# Minibinder substitutions against a zinc-ribbon domain-containing protein

Target, a zinc-ribbon domain-containing protein from Pseudomonadaceae: MALIECHECKREISDQAKVCPGCGAKVRGEPKSYAWLWTILILLAGFVWYSTVTTKEQRQDQMAYELCLQDMKKFPGNPIVAGTCTMLRDKYKAKYHREP

Starting minibinder: DSFPYSKEQLREIADYASKEAYKMFMQKIEQELKRNGPEVLEELKLEEKQFKQFLRNFREQFEEAEKQGDLKKQLEVIHLFIRHFQRIMNQ

A model of the two together, with the target as the first chain:
């Protein structure tokens, strides 16, 4: 068992003591818990990661629809190509709740 | 990063394209049978058999490209399918 110095009265006290017997200062109630800060940082990191992954997927789905529109120019008046682009648009709207 | 279609999207497009092509072909066949009567039934059955082979050929080509993992080839197969189908329907 080690001895430590009281920060108020400079007496040697046990490192297991919660209060200094000489001055009554609280010795081992030291840590402000930073656990809530680490919890917030973990939640923020998770939110940033989740947002980044979903944004990339949305951007890729947008580009797929835009390429389909280019294919409509390649096959003008083709009902299969037009229907394909409508299918991609509808899937985008269902997934992201807004127009591509 | 440069190719926007995923493997799953290309499969969905291929499935959609073959389904719609079959529906459109069968509608054409039904209208021809209505207009010309039962005398052309055996000819229309042959046309349907040939069209089903065309769909099987497309499916096989697409599945081969899918096994190779070549997304650009999968799209090329779909584009060739659409062009050949349009040629068939213009007959």

Every structure and binding effect described here is a computational prediction, not a measurement.

## The binder's N-terminal loop and neighbouring helices

Round 1 changed binder Phe3 to Ile and Glu12 to Asn. Phe3 had grazed target Gln60, while Glu12 lay against target Lys91 and formed a salt bridge with it. Predicted affinity was lower, and the starting design remained the reference, the best design so far. The variant could not be placed confidently on the target. Asn is shorter than Glu and uncharged, so losing the salt bridge may have contributed.

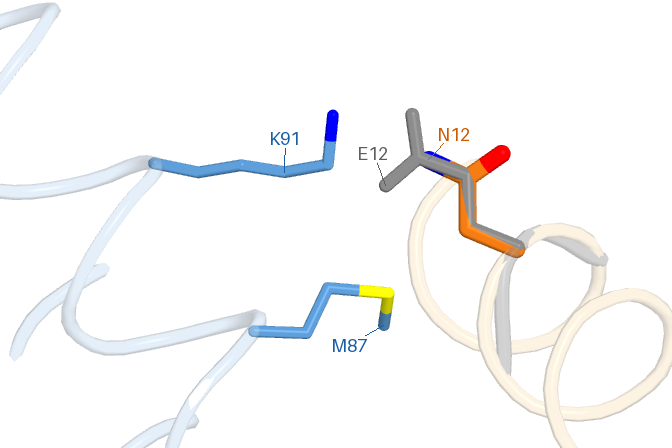
Glu12 to Asn, laid onto the earlier pose near target Met87 and Lys91, with the old side chain gray, the new one orange and target residues blue. Each close-up shows one of several predicted models, with close polar atoms joined by dashes; the discussion ignores those that don't recur across predictions.

In round 2, binder Tyr5 went to Asn and Tyr16 to His. Tyr5 had rested on target Ala64 and Leu67 and hydrogen-bonded to the Cys68 backbone; Tyr16 covered target Gly83, Thr84 and Met87. The pair came out behind in the prediction. No reliable pose emerged, perhaps because smaller, more polar side chains covered these largely nonpolar patches poorly.

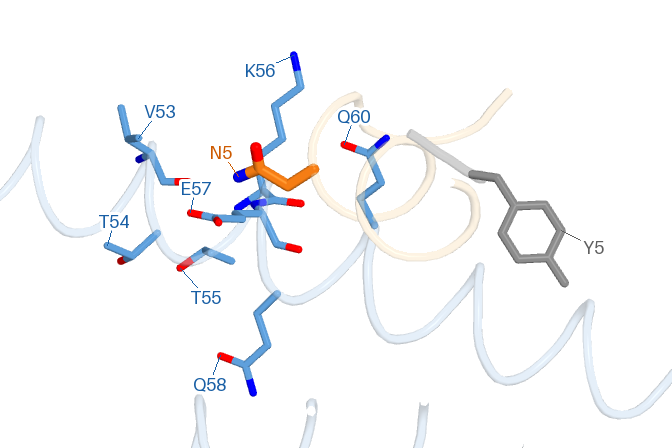
Tyr5 to Asn, laid onto the earlier pose, with target Val53 through Gln58 and Gln60.

Round 3 tried binder Ala17 to Lys, at a position just touching target Ile80, and Gln86 to Tyr, replacing a hydrogen-bond partner of target Asn78. The variant was less likely to bind, by the model. Its placement was uncertain, though a charge beside Ile80 or a rigid ring beside Asn78 could have fitted badly.

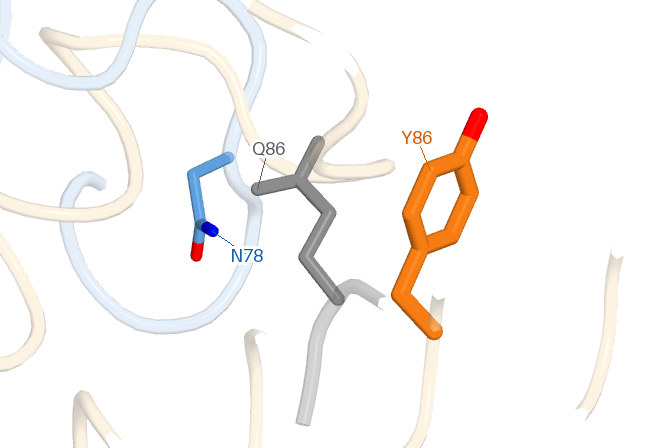
Gln86 to Tyr, laid onto the earlier pose beside target Asn78.

Round 4 combined binder Pro4 to Phe with Tyr5 to Ala. Both old residues had packed against target Ala64 and Leu67, with Pro4 also reaching Met63. These substitutions were predicted to weaken binding. There was no dependable pose to inspect, but Ala could supply neither the ring nor the hydroxyl of Tyr5, and the neighbouring Phe evidently did not compensate.

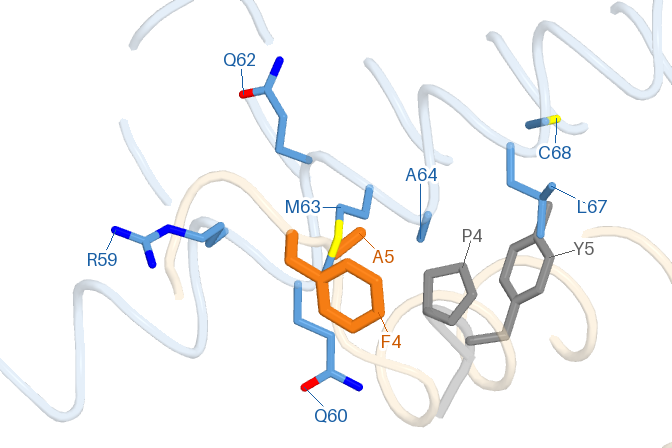
Pro4 to Phe and Tyr5 to Ala, laid onto the earlier pose near target Met63, Ala64, Leu67 and Cys68.

Binder Ser6 to His and Tyr16 to Leu made up round 5. Ser6 had brushed target Gln60, and Tyr16 lay across target Gly83, Thr84 and Met87. Predicted affinity fell, and the binding arrangement was unresolved. Leu is hydrophobic but lacks a flat face, which may matter over the shallow surface at a glycine; His6 could also have been responsible.

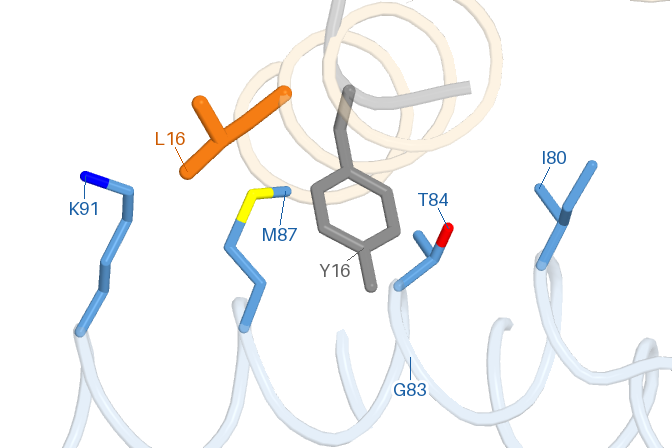
Tyr16 to Leu, laid onto the earlier pose near target Gly83, Thr84 and Met87.

Round 6 changed binder Gln9 to Asn and Ile13 to Asn. The former had hydrogen-bonded to target Asp61, and the latter packed against target Thr84. This variant fell behind in the prediction and had no trustworthy pose. The shorter amide might not have reached Asp61, and a polar residue at 13 gave up a hydrophobic partner for Thr84.

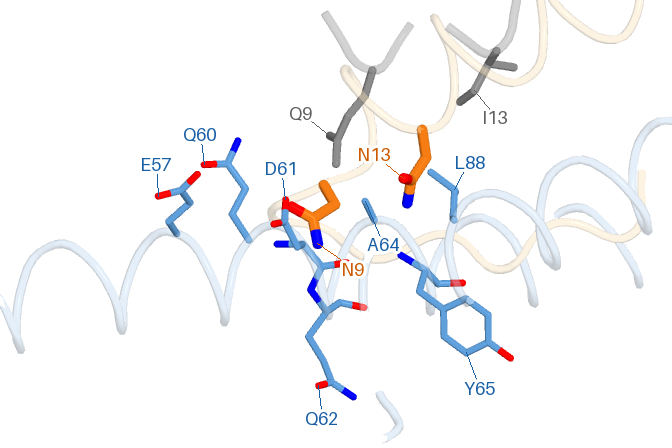
Gln9 to Asn and Ile13 to Asn, laid onto the earlier pose near target Gln60, Asp61, Ala64 and Leu88.

## Around target Ile80 and along the binder's first helix

Round 7 paired binder Met24 to Leu in helix 1 with Ile82 to Tyr in helix 3. Met24 had contacted target Pro79 and Ile80, and Ile82 target Phe75 and Val81. The modelled interface improved greatly, and this became the reference. Leu24 kept only Pro79. Tyr82 retained Phe75 and Val81, added Ile80, and made a backbone hydrogen bond with target Asn78. Binder His79 also gained packing against target Asp71. The larger ring plausibly filled this hydrophobic patch better, although its effect was not separated from that of Leu24.

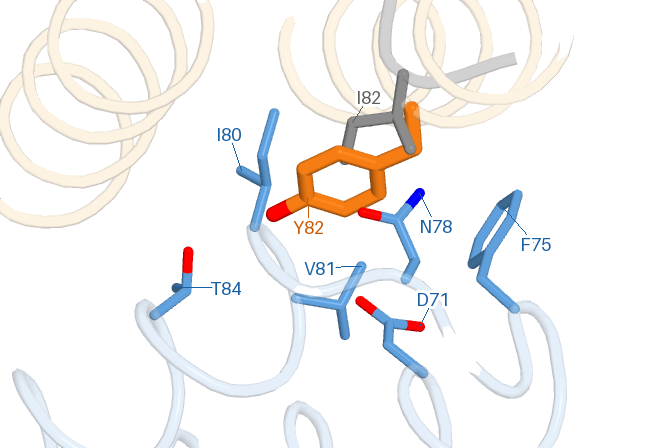
Ile82 to Tyr among target Phe75, Asn78, Ile80 and Val81.

In round 8, binder Glu12 went to Met and Glu20 to Thr. Glu12 had been paired with target Lys91, while Glu20 only skimmed target Ile80. Predicted affinity was lower than for the reference. The binder adopted a different pose in which neither new residue held a steady contact, suggesting that the salt bridge might have helped set its orientation.

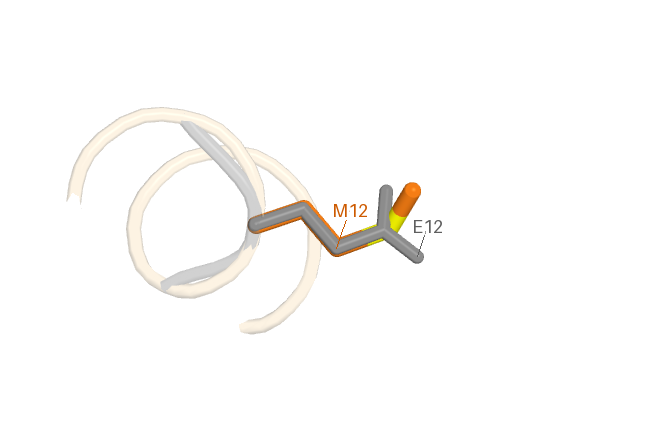
Glu12 to Met, with the old binder laid onto the new pose and no target residue close enough to draw.

Round 9 made three binder substitutions: Tyr16 to Phe, Ala17 to Gly and Ala21 to Gly. Tyr16 had covered target Gly83, Thr84 and Met87, and both alanines lightly touched target Ile80. The variant was far less likely to bind, by the model, and could not be positioned with confidence. Two flexible glycines may have destabilized helix 1, so the loss could not be assigned to the missing hydroxyl.

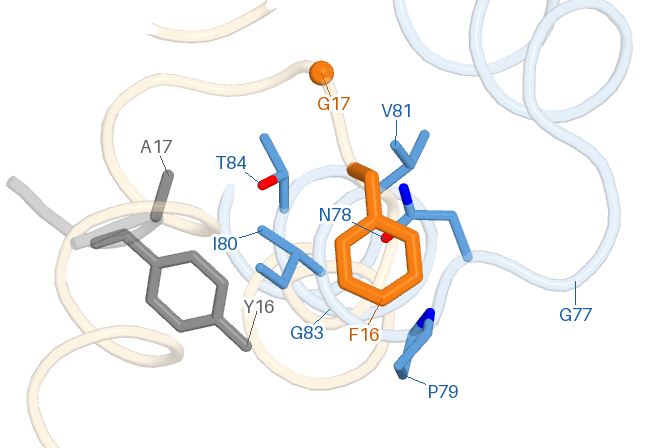
Tyr16 to Phe and Ala17 to Gly, laid onto the earlier pose near target Ile80, Gly83 and Thr84.

Round 10 changed binder Glu20 to Val and Ala21 to Glu, both at the fringe of target Ile80. Predicted affinity dropped sharply, with no credible pose. Glu21 may have brought a charge too near this hydrophobic residue, and the branched Val is less suited to a helix than Glu.

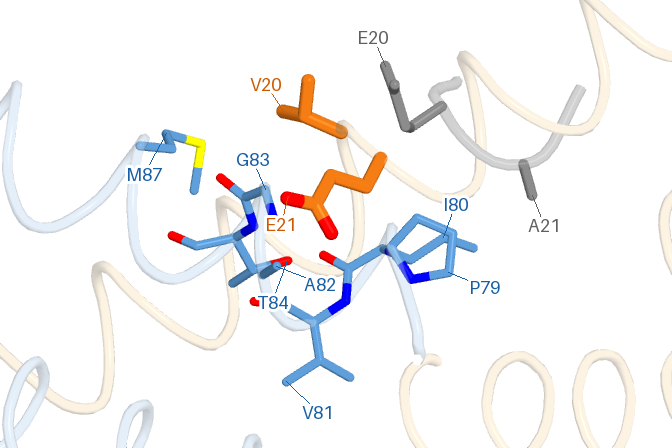
Glu20 to Val and Ala21 to Glu, laid onto the earlier pose near target Pro79, Ile80 and Gly83.

Round 11 took binder Tyr16 to Lys and Tyr82 to Ile, removing the rings that lay on target Gly83, Thr84 and Met87 and on target Phe75, Ile80 and Val81, respectively. Predicted affinity was about the same, and the reference was kept. The pose, however, had changed, and neither new residue steadily touched the target. The contacts did not explain the tie, which said little about whether the original pose could spare these tyrosines.

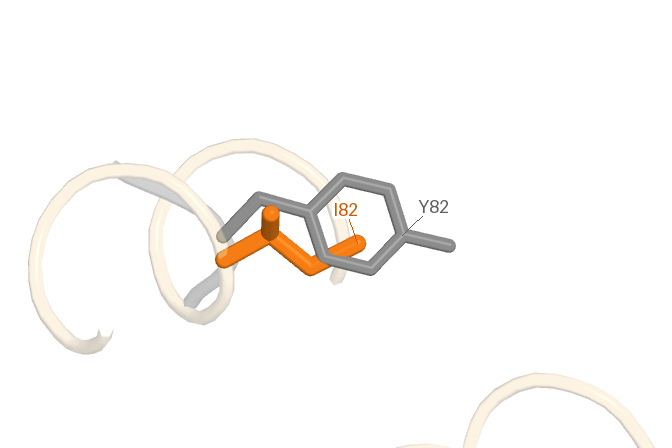
Tyr82 to Ile, with the old binder laid onto the new pose and no target residue within drawing range.

Round 12 combined binder Tyr5 to Lys, Ile13 to Lys and Tyr16 to Phe. The old residues had contacted target Ala64, Leu67 and Cys68 from position 5, Thr84 from 13, and Gly83, Thr84 and Met87 from 16. The design came out far behind in the prediction. No convincing pose was found; placing two charges on largely nonpolar contact sites was a likely cause, though the effect of Phe16 was not isolated.

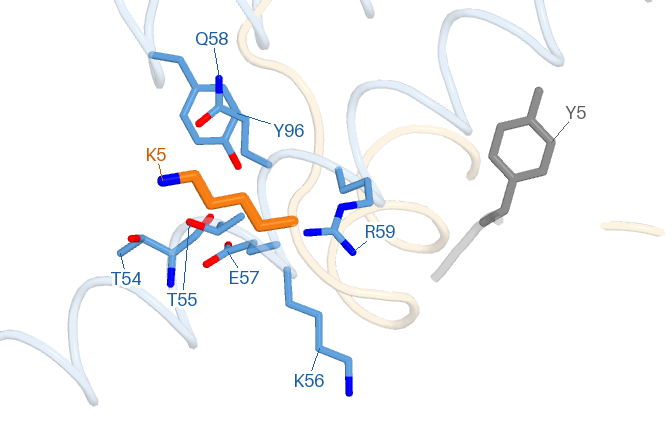
Tyr5 to Lys, laid onto the earlier pose, with target Thr54 through Arg59 and Tyr96.

In round 13, binder Glu12 to Ile replaced the salt-bridge partner of target Lys91, and Phe81 to Tyr altered a residue at the edge of target Ile80. The modelled interface deteriorated. Ile12 packed against target Met87 and Lys91, while Tyr81 made no lasting contact. Hydrophobic packing may have been a poor trade for the charge pair, consistent with the earlier Asn and Met variants.

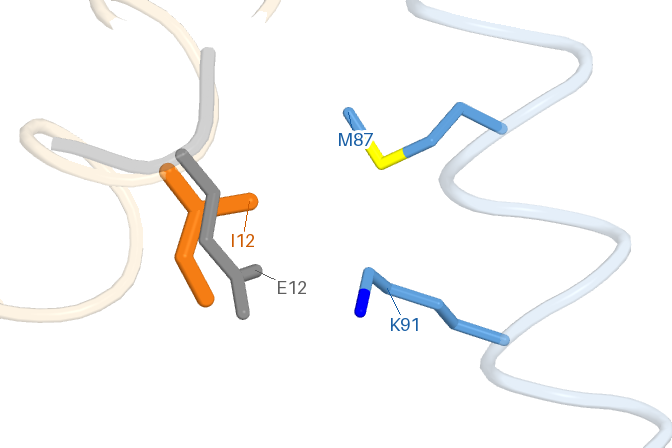
Glu12 to Ile beside target Met87 and Lys91.

## The binder's loop and its second and third helices

Round 14 changed binder Phe3 to His and Glu43 to Arg. Phe3 had lightly contacted target Gln60; Glu43, in helix 2, had no stable target contact. The pair was predicted to strengthen binding and became the reference. His3 only grazed target Leu67, and Arg43 still made no steady contact. Elsewhere, the backbone of binder Pro4 and residue Gln9 gained hydrogen bonds to target Gln60, and binder Glu12 gained packing against target Met87. The new residues' own contacts did not explain the gain, which may have come from the loop and helix 1 settling differently.

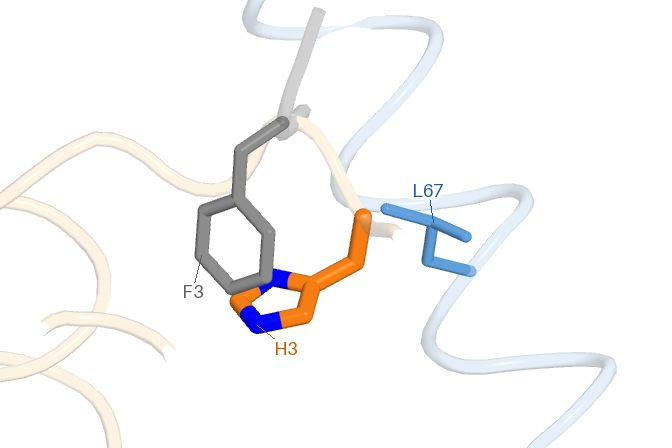
Phe3 to His near target Leu67, with the old binder laid onto the new pose.

Round 15 introduced binder Pro4 to Glu, Glu47 to Gln and Gln86 to Met. Pro4 had a backbone hydrogen bond with target Gln60, Glu47 had no steady partner, and Gln86 both packed against and hydrogen-bonded to target Asn78. Predicted affinity was higher, and all three were carried forward. Glu4 preserved the backbone bond, and Gln47 remained without a partner. Met86 lost the hydrogen bond but packed against both Asn78 and Pro79. Binder Tyr5 gained a hydrogen bond to target Asp71, and binder Gln9 one to the Gln60 backbone. Broader packing by the flexible Met and a better-seated loop could each have helped.

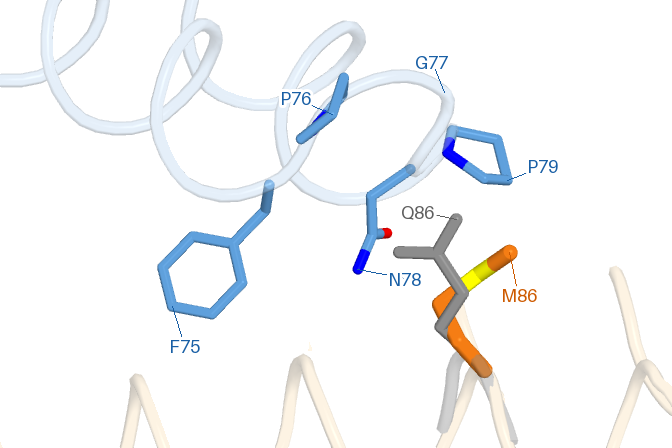
Gln86 to Met beside target Phe75 through Pro79.

Round 16 changed binder Leu24 to Val, Tyr82 to Thr and Met86 to Thr. On the target, Leu24 had touched Pro79, Tyr82 had engaged Phe75, Asn78, Ile80 and Val81, and Met86 lay on Asn78 and Pro79. The variant came out behind in the prediction. Val24 kept Pro79, but Thr82 reached only Phe75, and Thr86 exchanged packing for a hydrogen bond to Asn78. Binder Ala21 gained contact with target Ile80. The smaller side chains probably left too much of this patch uncovered.

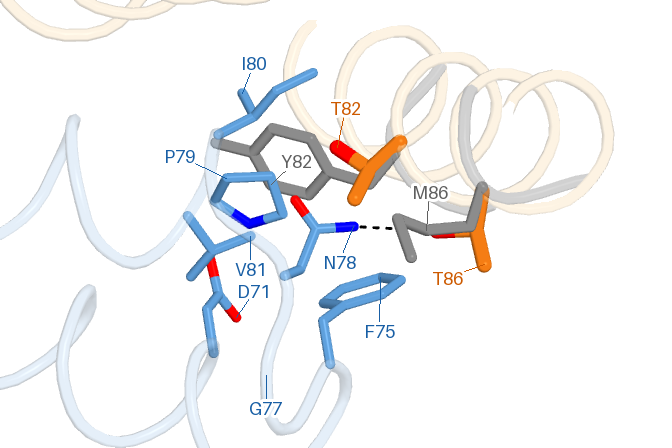
Tyr82 to Thr and Met86 to Thr near target Phe75, Asn78, Pro79, Ile80 and Val81.

## The complex and the target's preferences

The best design was that of round 15, with a confidently modelled interface and far higher predicted affinity than the start. It carried Phe3 to His, Pro4 to Glu, Met24 to Leu, Glu43 to Arg, Glu47 to Gln, Ile82 to Tyr and Gln86 to Met.

Final minibinder: DSHEYSKEQLREIADYASKEAYKLFMQKIEQELKRNGPEVLERLKLQEKQFKQFLRNFREQFEEAEKQGDLKKQLEVIHLFYRHFMRIMNQ

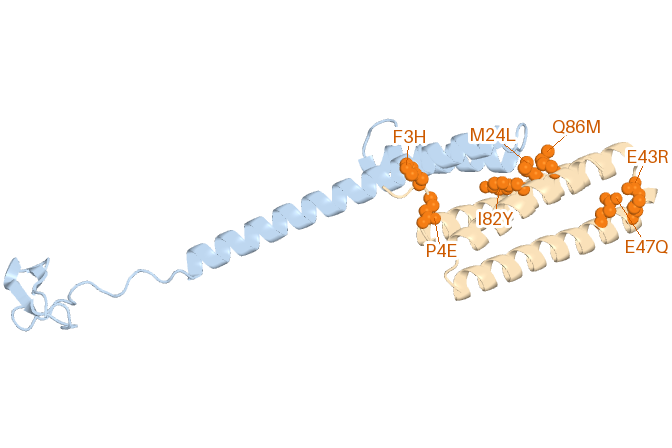
The whole final complex, with the target pale blue, the binder pale orange and side chains differing from the start as orange spheres.

Because substitutions always came in groups, preferences at single positions remained inferences. Over target Phe75 through Val81, the predictions favored broad hydrophobic coverage: a large aromatic at binder 82, flexible Met at 86 and Leu at 24. Binder His79, Arg83 and Phe85, never varied, completed this patch.

Along helix 1, they favored binder Tyr16 over target Gly83 and Met87, hydrophobic Ile13 against target Thr84, and acidic Glu12 opposite target Lys91. At the N-terminal end, they favored binder Tyr5 packing on target Ala64 and Leu67 while hydrogen-bonding to Cys68 and Asp71, and the long amide of binder Gln9 reaching target Gln60 and Asp61.

The predictions argued against removing the charge at binder 12, putting small or charged residues at 5, making 13 polar, replacing Ala17 or Ala21 with glycine or a charged residue, and shrinking 82 and 86 together.